Researcher: The target is the chi subunit of DNA polymerase III from Alphaproteobacteria: MNEVSFYHLQSEPLARALPRLLEKVTERGFRVLVRGQTEEQLEQLDDALWSYRADSFLPHAVAGEGVDPAAQPVLLTRETEGNANGAAVLVLIEHAPAADLAAFDRCLYLFDGEDEASLTAARTRWRELKDSDIPVSYYQQTEAGWKKMA

The starting design is an 85-residue minibinder: MSEEQKAILEKLKKAVESSPGVQVQSANAYERNGRATFDAFLIATEEQAKKLMAEFEKYKGKIDVRAAFKIGDKTLHVQLREKAQ

This is the structural model for those sequences.
Amino acid sequence: MNEVSFYHLQSEPLARALPRLLEKVTERGFRVLVRGQTEEQLEQLDDALWSYRADSFLPHAVAGEGVDPAAQPVLLTRETEGNANGAAVLVLIEHAPAADLAAFDRCLYLFDGEDEASLTAARTRWRELKDSDIPVSYYQQTEAGWKKMA
Amino acid sequence: MSEEQKAILEKLKKAVESSPGVQVQSANAYERNGRATFDAFLIATEEQAKKLMAEFEKYKGKIDVRAAFKIGDKTLHVQLREKAQ
């Protein structure tokens, strides 16, 4: 595990921020596994990935019957462990669990910086990772993009 | 109306699958929340993409269609779904 990067959302919602991050990661040739918490959340993200920009090409799918996970450069799932699409990059949405971080090269952790429970969970996760000697970085969303805070 | 929409989806899925020279990056057929869906990411020439998109447009009032072609990259993405209840 090379690094966990914290992405503090505030000026734009997840549905706008995540597609742009995924574009950057996939343009570098990495496959991505996205862990969310509910089917409704994954449906909203799926819709966002299909529609956030007309000139983007971001192959993806939500895991489930009728989807071949190994074929997906970006796979969205509710599973709490495993790596069905052979991803190098793990994306965690909010409280999605991450007991298997060691199976991935890096992790992007996105959370709602306007929500107290999300902030509390992020602070707890930050301390746990620091205590485990896992490199962490922290980005806070601005109107101009992401600003590294630590 | 559900039977008509599913027949349209099957017809359009076959049109994608039978297009010579179109390279499928991914293609998925599933049902979620009672809505049949076909989605695909394709590599296609401008001529191939125009033919497919024109076919999809015929049914835009009967099913939900999202499709876009980026000429410079020869990339076509499409999502075809039954309309929400």

Where do they meet?

Modeller: All structures and binding outcomes here come from computed models of the complex, not from measurements. The binder lays its strands across the target's helical residues E43 and W50 and loop residues F57, P59 and V67. Binder F41, R66, T75, H77 and Q79 gather around the target's two aromatic rings, while binder R32 reaches an acidic patch.

Researcher: The first trial is N28Q, on binder strand 1, where the asparagine rests against target V67. What happens?

Modeller: The design is predicted to bind better and becomes the running best. Glutamine touches target G66 and V67 and hydrogen-bonds to the backbone of target D68. Its extra reach may help in this pose.

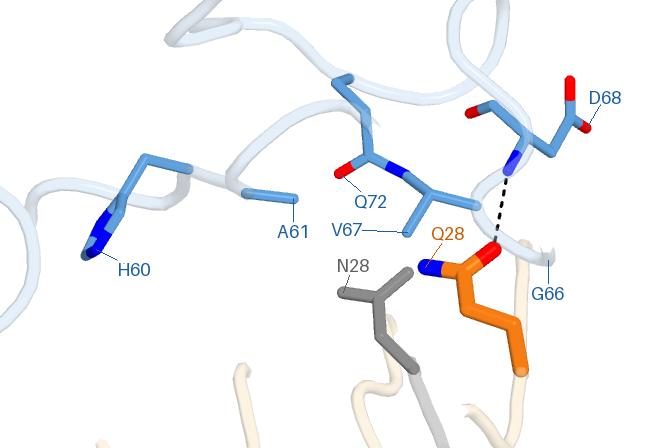
N28Q near target G66, V67 and D68, with the old side chain gray, the new one orange and target residues blue. These views use one predicted model apiece and draw its polar contacts as dashes; some don't hold up in repeat predictions, and the text doesn't count them.

Researcher: What about R32K with F69Y? Binder R32, on strand 1, now forms salt bridges with target E43 and D46 and touches V62. Binder F69, on strand 3, only grazes target F57.

Modeller: The pair is predicted to bind far worse and is dropped. No reliable placement of the binder emerges, so contacts cannot tell us which mutation is responsible.

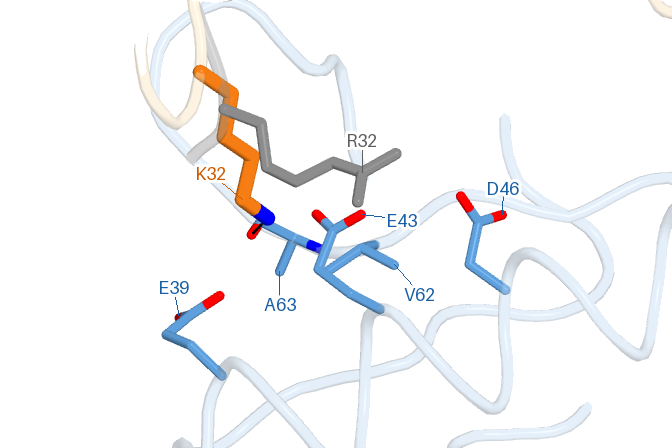
R32K with target E43, D46 and V62.

Researcher: And R32H, replacing that same salt-bridging arginine?

Modeller: It is predicted to diminish binding greatly, so arginine stays. Histidine still touches target V62 and hydrogen-bonds to E43, but makes no salt bridges. A shorter, mostly neutral side chain probably suits this acidic patch poorly.

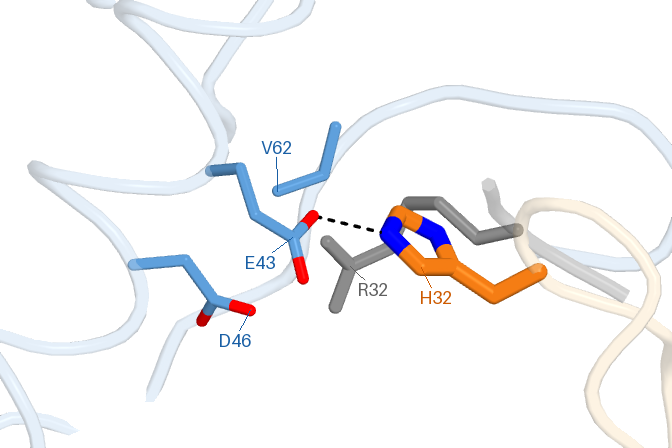
R32H beside target E43, D46 and V62.

Researcher: On strand 4, binder Q79 hydrogen-bonds to target D46 and lies against W50. How does Q79L fare?

Modeller: It is predicted to bind far worse and is discarded. The complex is too uncertain to read new contacts from, though leucine's inability to hydrogen-bond with target D46 is a plausible cause.

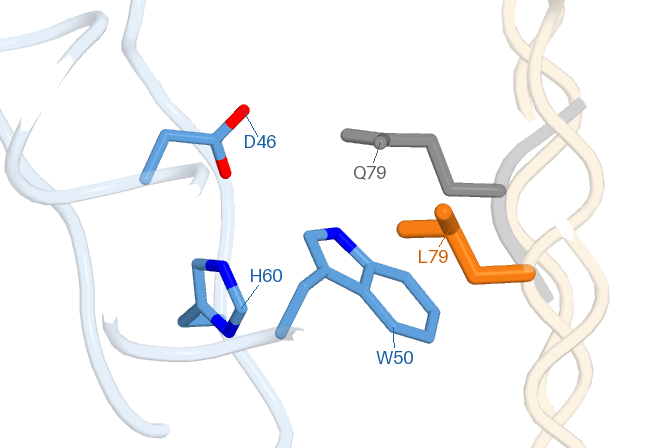
Q79L with target D46, W50 and H60.

Researcher: What does R32K do alone, where arginine pairs with target E43 and D46?

Modeller: Predicted binding is again far worse, with no trustworthy pose, and the running best stands. The earlier loss therefore did not require F69Y. Positive charge seems insufficient here, perhaps because spanning both acids takes arginine's broad guanidinium group.

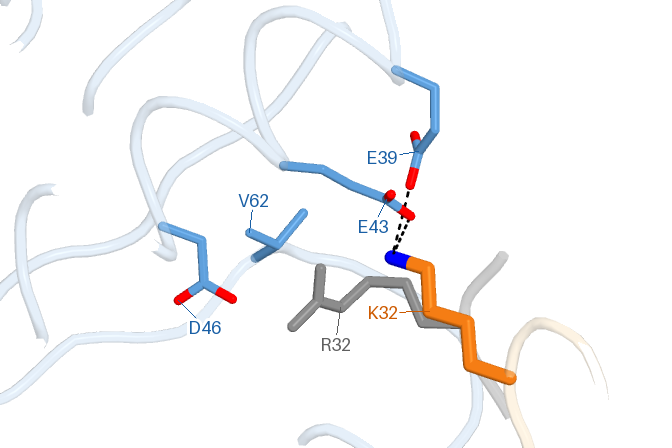
R32K near target E39, E43, D46 and V62.

Researcher: Binder R66, on strand 3, touches target W50 and forms a salt bridge with D47. What about R66K?

Modeller: This mutation is predicted to diminish binding sharply and is not kept. Lysine touches target W50 and hydrogen-bonds to the L49 backbone, but no longer pairs with D47. The binder shifts, and its R32 trades target E43 for E39. That particular rearrangement may be the cost.

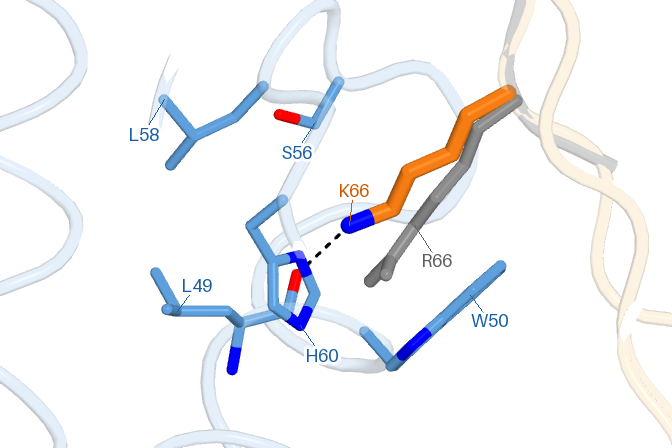
R66K near target L49 and W50, with the old binder laid onto the new pose.

Researcher: Further along strand 3, binder A68 sits against target F57. What does A68Y do?

Modeller: The design is predicted to bind far worse, so alanine stays. Tyrosine contacts target D55 and F57, while binder R32 and N33 lose interactions with target E43. The bulky ring may disturb how the sheet sits.

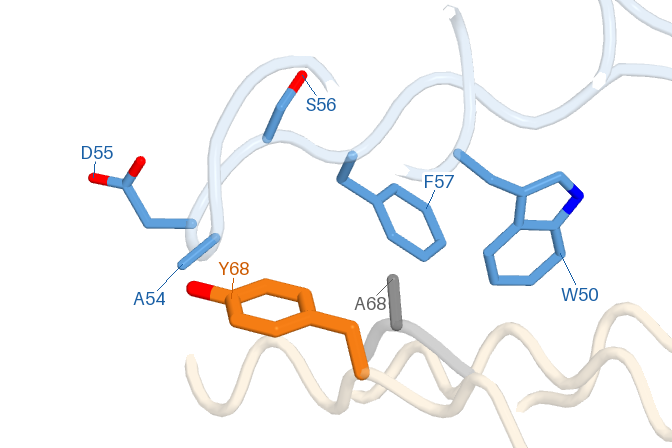
A68Y with target W50, D55 and F57.

Researcher: Next come S26T and A68K. Binder S26, on strand 1, just brushes target A71 and Q72, and the alanine again starts against target F57.

Modeller: Together they are predicted to boost binding greatly, and both join N28Q in the running best. Threonine only skims target A71. Lysine lies against target W50 and F57 and hydrogen-bonds to S56 and the backbones of W50 and R53. A flexible carbon chain with an amine tip plausibly suits rings bordered by carbonyls, although this trial does not separate the mutations.

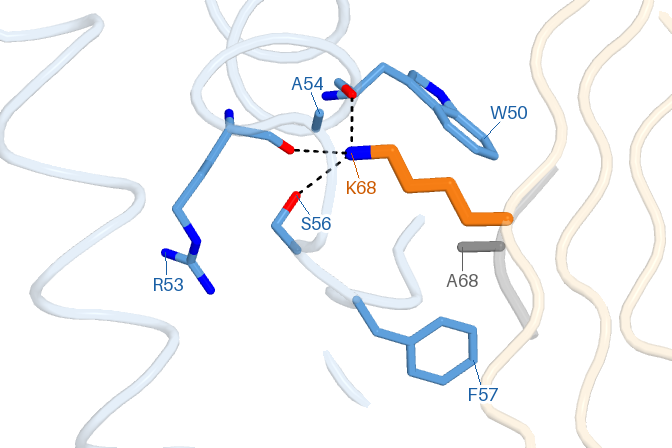
A68K among target W50, R53, S56 and F57.

Researcher: How about Q28H with K70M? Binder Q28 now touches target V67 and hydrogen-bonds to Q72 and the D68 backbone. Binder K70, on strand 3, leans on target F57.

Modeller: That combination is predicted to bind far worse and is set aside. The binder moves, and neither new residue holds a consistent contact. Losing either foothold could be responsible.

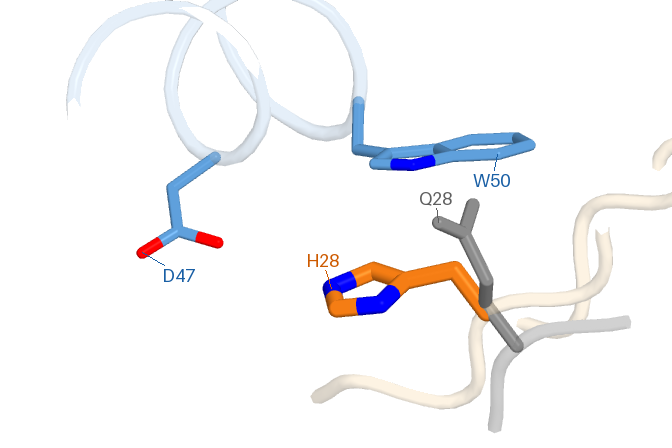
Q28H with target D47 and W50, with the old binder laid onto the new pose.

Researcher: And R32L with Y59L? The arginine bridges target E43 and D46, while binder Y59, in helix 2, has no lasting target contact.

Modeller: They are predicted to diminish binding severely, and neither is kept. Binder L32 touches target E39, E43 and V62, and binder L59 remains uninvolved. A hydrocarbon among acids is probably unfavorable, though an effect of Y59L on the fold cannot be excluded.

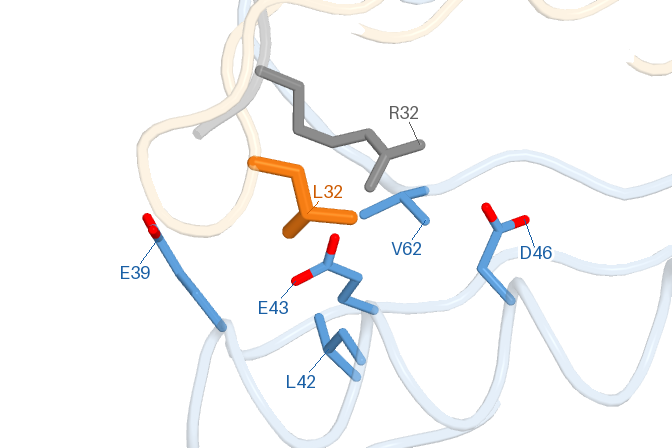
R32L near target E39, E43 and V62.

Researcher: The next trial combines Q28N and T75I. The glutamine contacts target V67, D68 and Q72, and binder T75, on strand 4, touches target F57.

Modeller: Predicted binding is far worse, leaving the running best unchanged. Asparagine retains target V67 and D68 but loses Q72, and isoleucine still meets target F57. Binder R32 loses both salt bridges, which may matter, but the local contacts do not explain why.

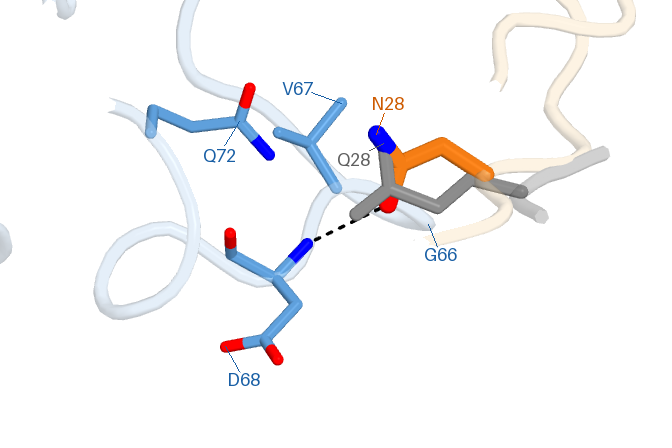
Q28N with target V67, D68 and Q72.

Researcher: What if Q28L alone replaces that glutamine, with its hydrogen bonds to target D68 and Q72?

Modeller: It is predicted to bind about as well, so the running best stays. Leucine rests on target A61 and V67. The binder shifts, losing the salt bridge to target E43 but bringing its Q25 onto target F57 and P59 and its T26 onto P59. The new packing may offset the lost polar contacts.

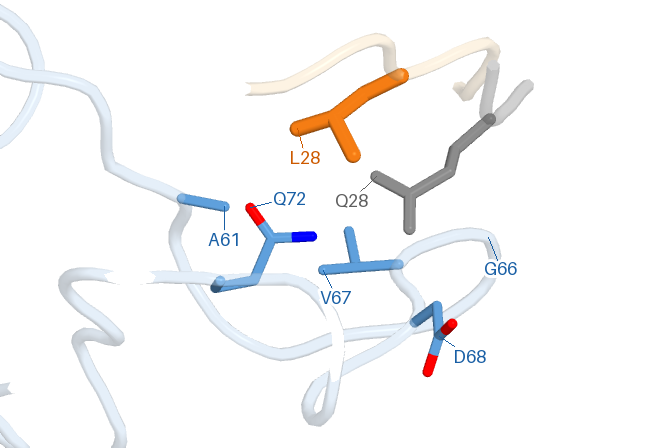
Q28L beside target A61, V67 and Q72.

Researcher: Then R32H with K70S, changing the arginine at target E43 and D46 and the lysine on target F57?

Modeller: This pair is predicted to bind worse and is dropped. Histidine hydrogen-bonds to target E43 and touches V62, and serine still touches target F57. Binder R66 and R81 gain salt bridges to target D46, perhaps partly compensating for the missing arginine.

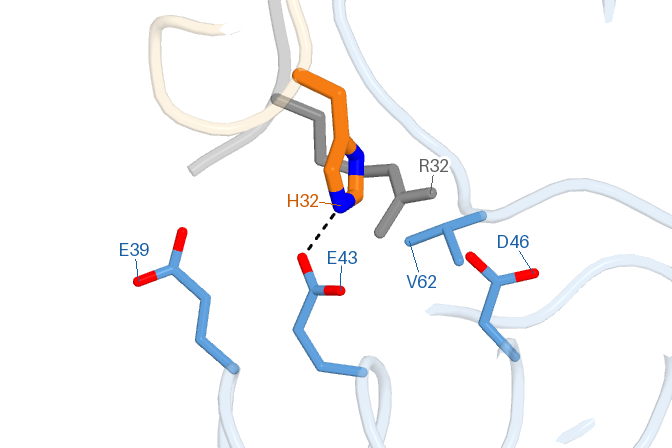
R32H with target E39, E43, D46 and V62.

Researcher: What about F41A with K68H? Binder F41, on strand 2, contacts target P59, Q72 and P73. Binder K68 lies on target W50 and F57, hydrogen-bonding to W50, R53 and S56.

Modeller: They are predicted to diminish binding greatly, so neither carries forward. Alanine scarcely reaches target F57, and histidine contacts only target A54, hydrogen-bonding to its backbone. Both positions lose packing, and either could account for the decline.

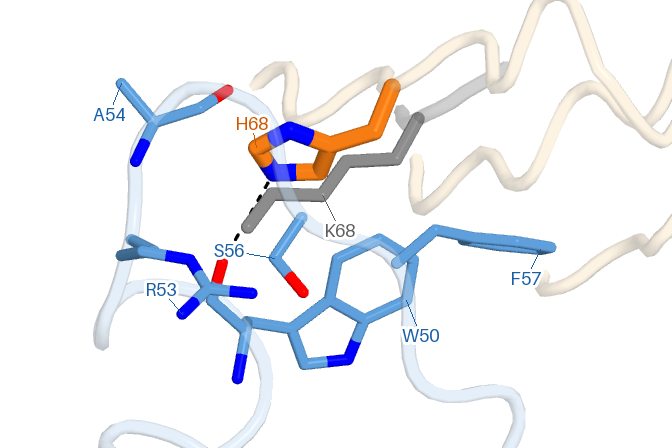
K68H near target W50, A54 and F57.

Researcher: And F41Y with K68M, starting from those same contacts around target P59 and W50?

Modeller: This design is also predicted to bind far worse and is discarded. Tyrosine keeps target P59 and adds hydrogen bonds to Q72 and the H60 backbone. Methionine nestles against target W50, F57 and L58 without lysine's hydrogen bonds. That suggests the amine matters, but the tyrosine may share the blame.

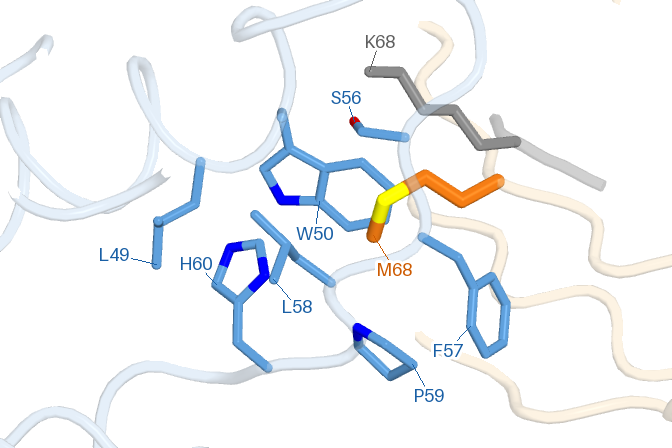
K68M among target W50, S56, F57 and L58.

Researcher: How does Q28N fare with R66T? The glutamine contacts target V67, D68 and Q72, and the arginine touches target W50 and pairs with D47.

Modeller: The pair is predicted to boost binding and becomes the running best. Asparagine keeps target V67 and the Q72 hydrogen bond, and threonine touches target W50. The binder shifts, placing its Q25 on target F57 and P59 and its D39 on target W50, while salt bridges to target D47 and E43 disappear. Threonine, smaller than arginine or lysine, may permit closer seating, but neither mutation is isolated here.

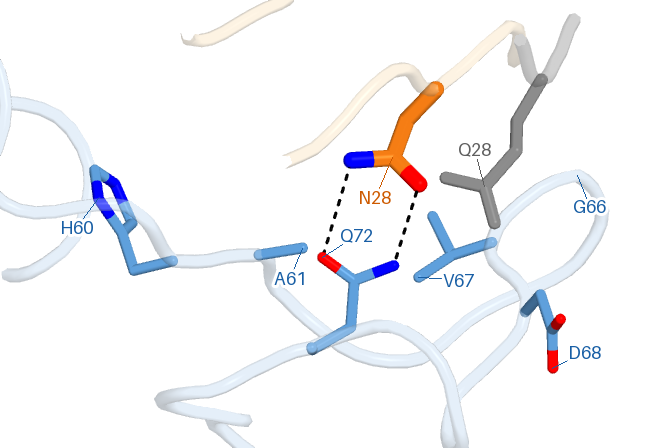
Q28N near target V67, D68 and Q72.

Researcher: What do D39M and H77M do? Binder D39, on strand 2, now rests on target W50, which binder H77, on strand 4, hardly reaches.

Modeller: They are predicted to make binding far worse and are not kept. Both methionines contact target W50, and binder M77 also meets target F57. However, binder K68 loses its packing against target W50, and binder Q25 leaves target P59. The methionines may crowd out more useful contacts.

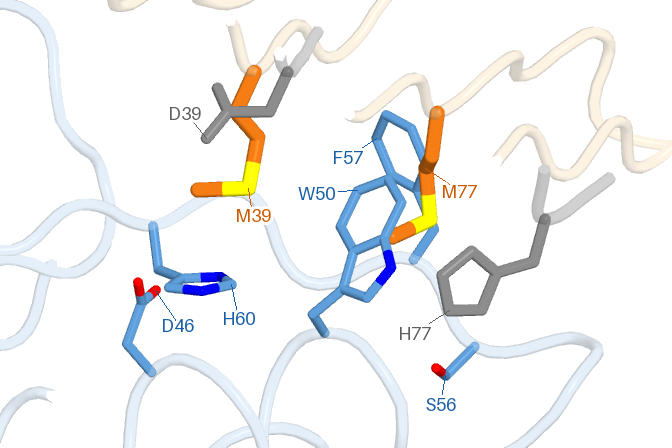
H77M and D39M near target W50 and F57, with the old binder laid onto the new pose.

Researcher: Which design is best overall?

Modeller: It carries S26T, R66T and A68K, with position 28 back to asparagine. Its modelled interface is confident, and it is predicted to bind far better than the start. Its sequence is: MSEEQKAILEKLKKAVESSPGVQVQTANAYERNGRATFDAFLIATEEQAKKLMAEFEKYKGKIDVTAKFKIGDKTLHVQLREKAQ

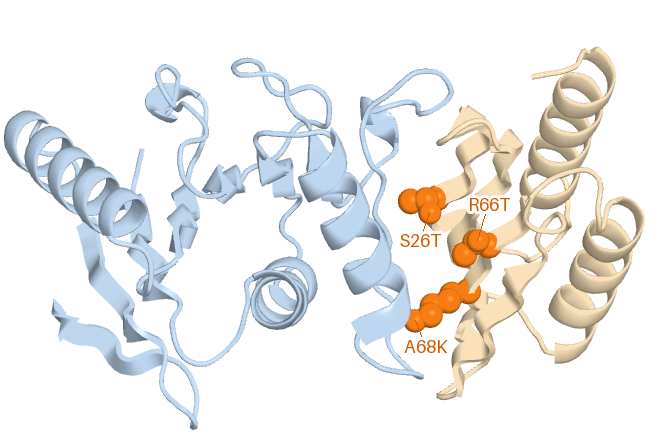
The final complex, with the target pale blue, the binder pale orange and side chains that differ from the start as orange spheres.

Researcher: So what does this target want from a binder?

Modeller: The predictions favor covering target W50, F57 and P59 while hydrogen-bonding to the nearby backbone. In the final model, binder K68 does both, lying on target W50 and F57 and bonding to W50 and S56. Binder F41 supplies an aromatic ring against target W50 and the loop from F57 to H60. Binder Q25, T26, D39, I43, K70 and a compact T66 complete the packing, and binder T75 bonds to the target's D55 backbone.

At the acidic patch, the predictions favor arginine at binder position 32, ultimately paired with target D46. Binder position 28, against target V67, accepts asparagine, glutamine or leucine depending on the pose and accompanying mutations.

They disfavor lysine or histidine at binder position 32, lysine at 66, tyrosine at 68 and leucine at 79. Less directly, the paired mutations argue against replacing binder F41 and K68 or crowding target W50 with methionines.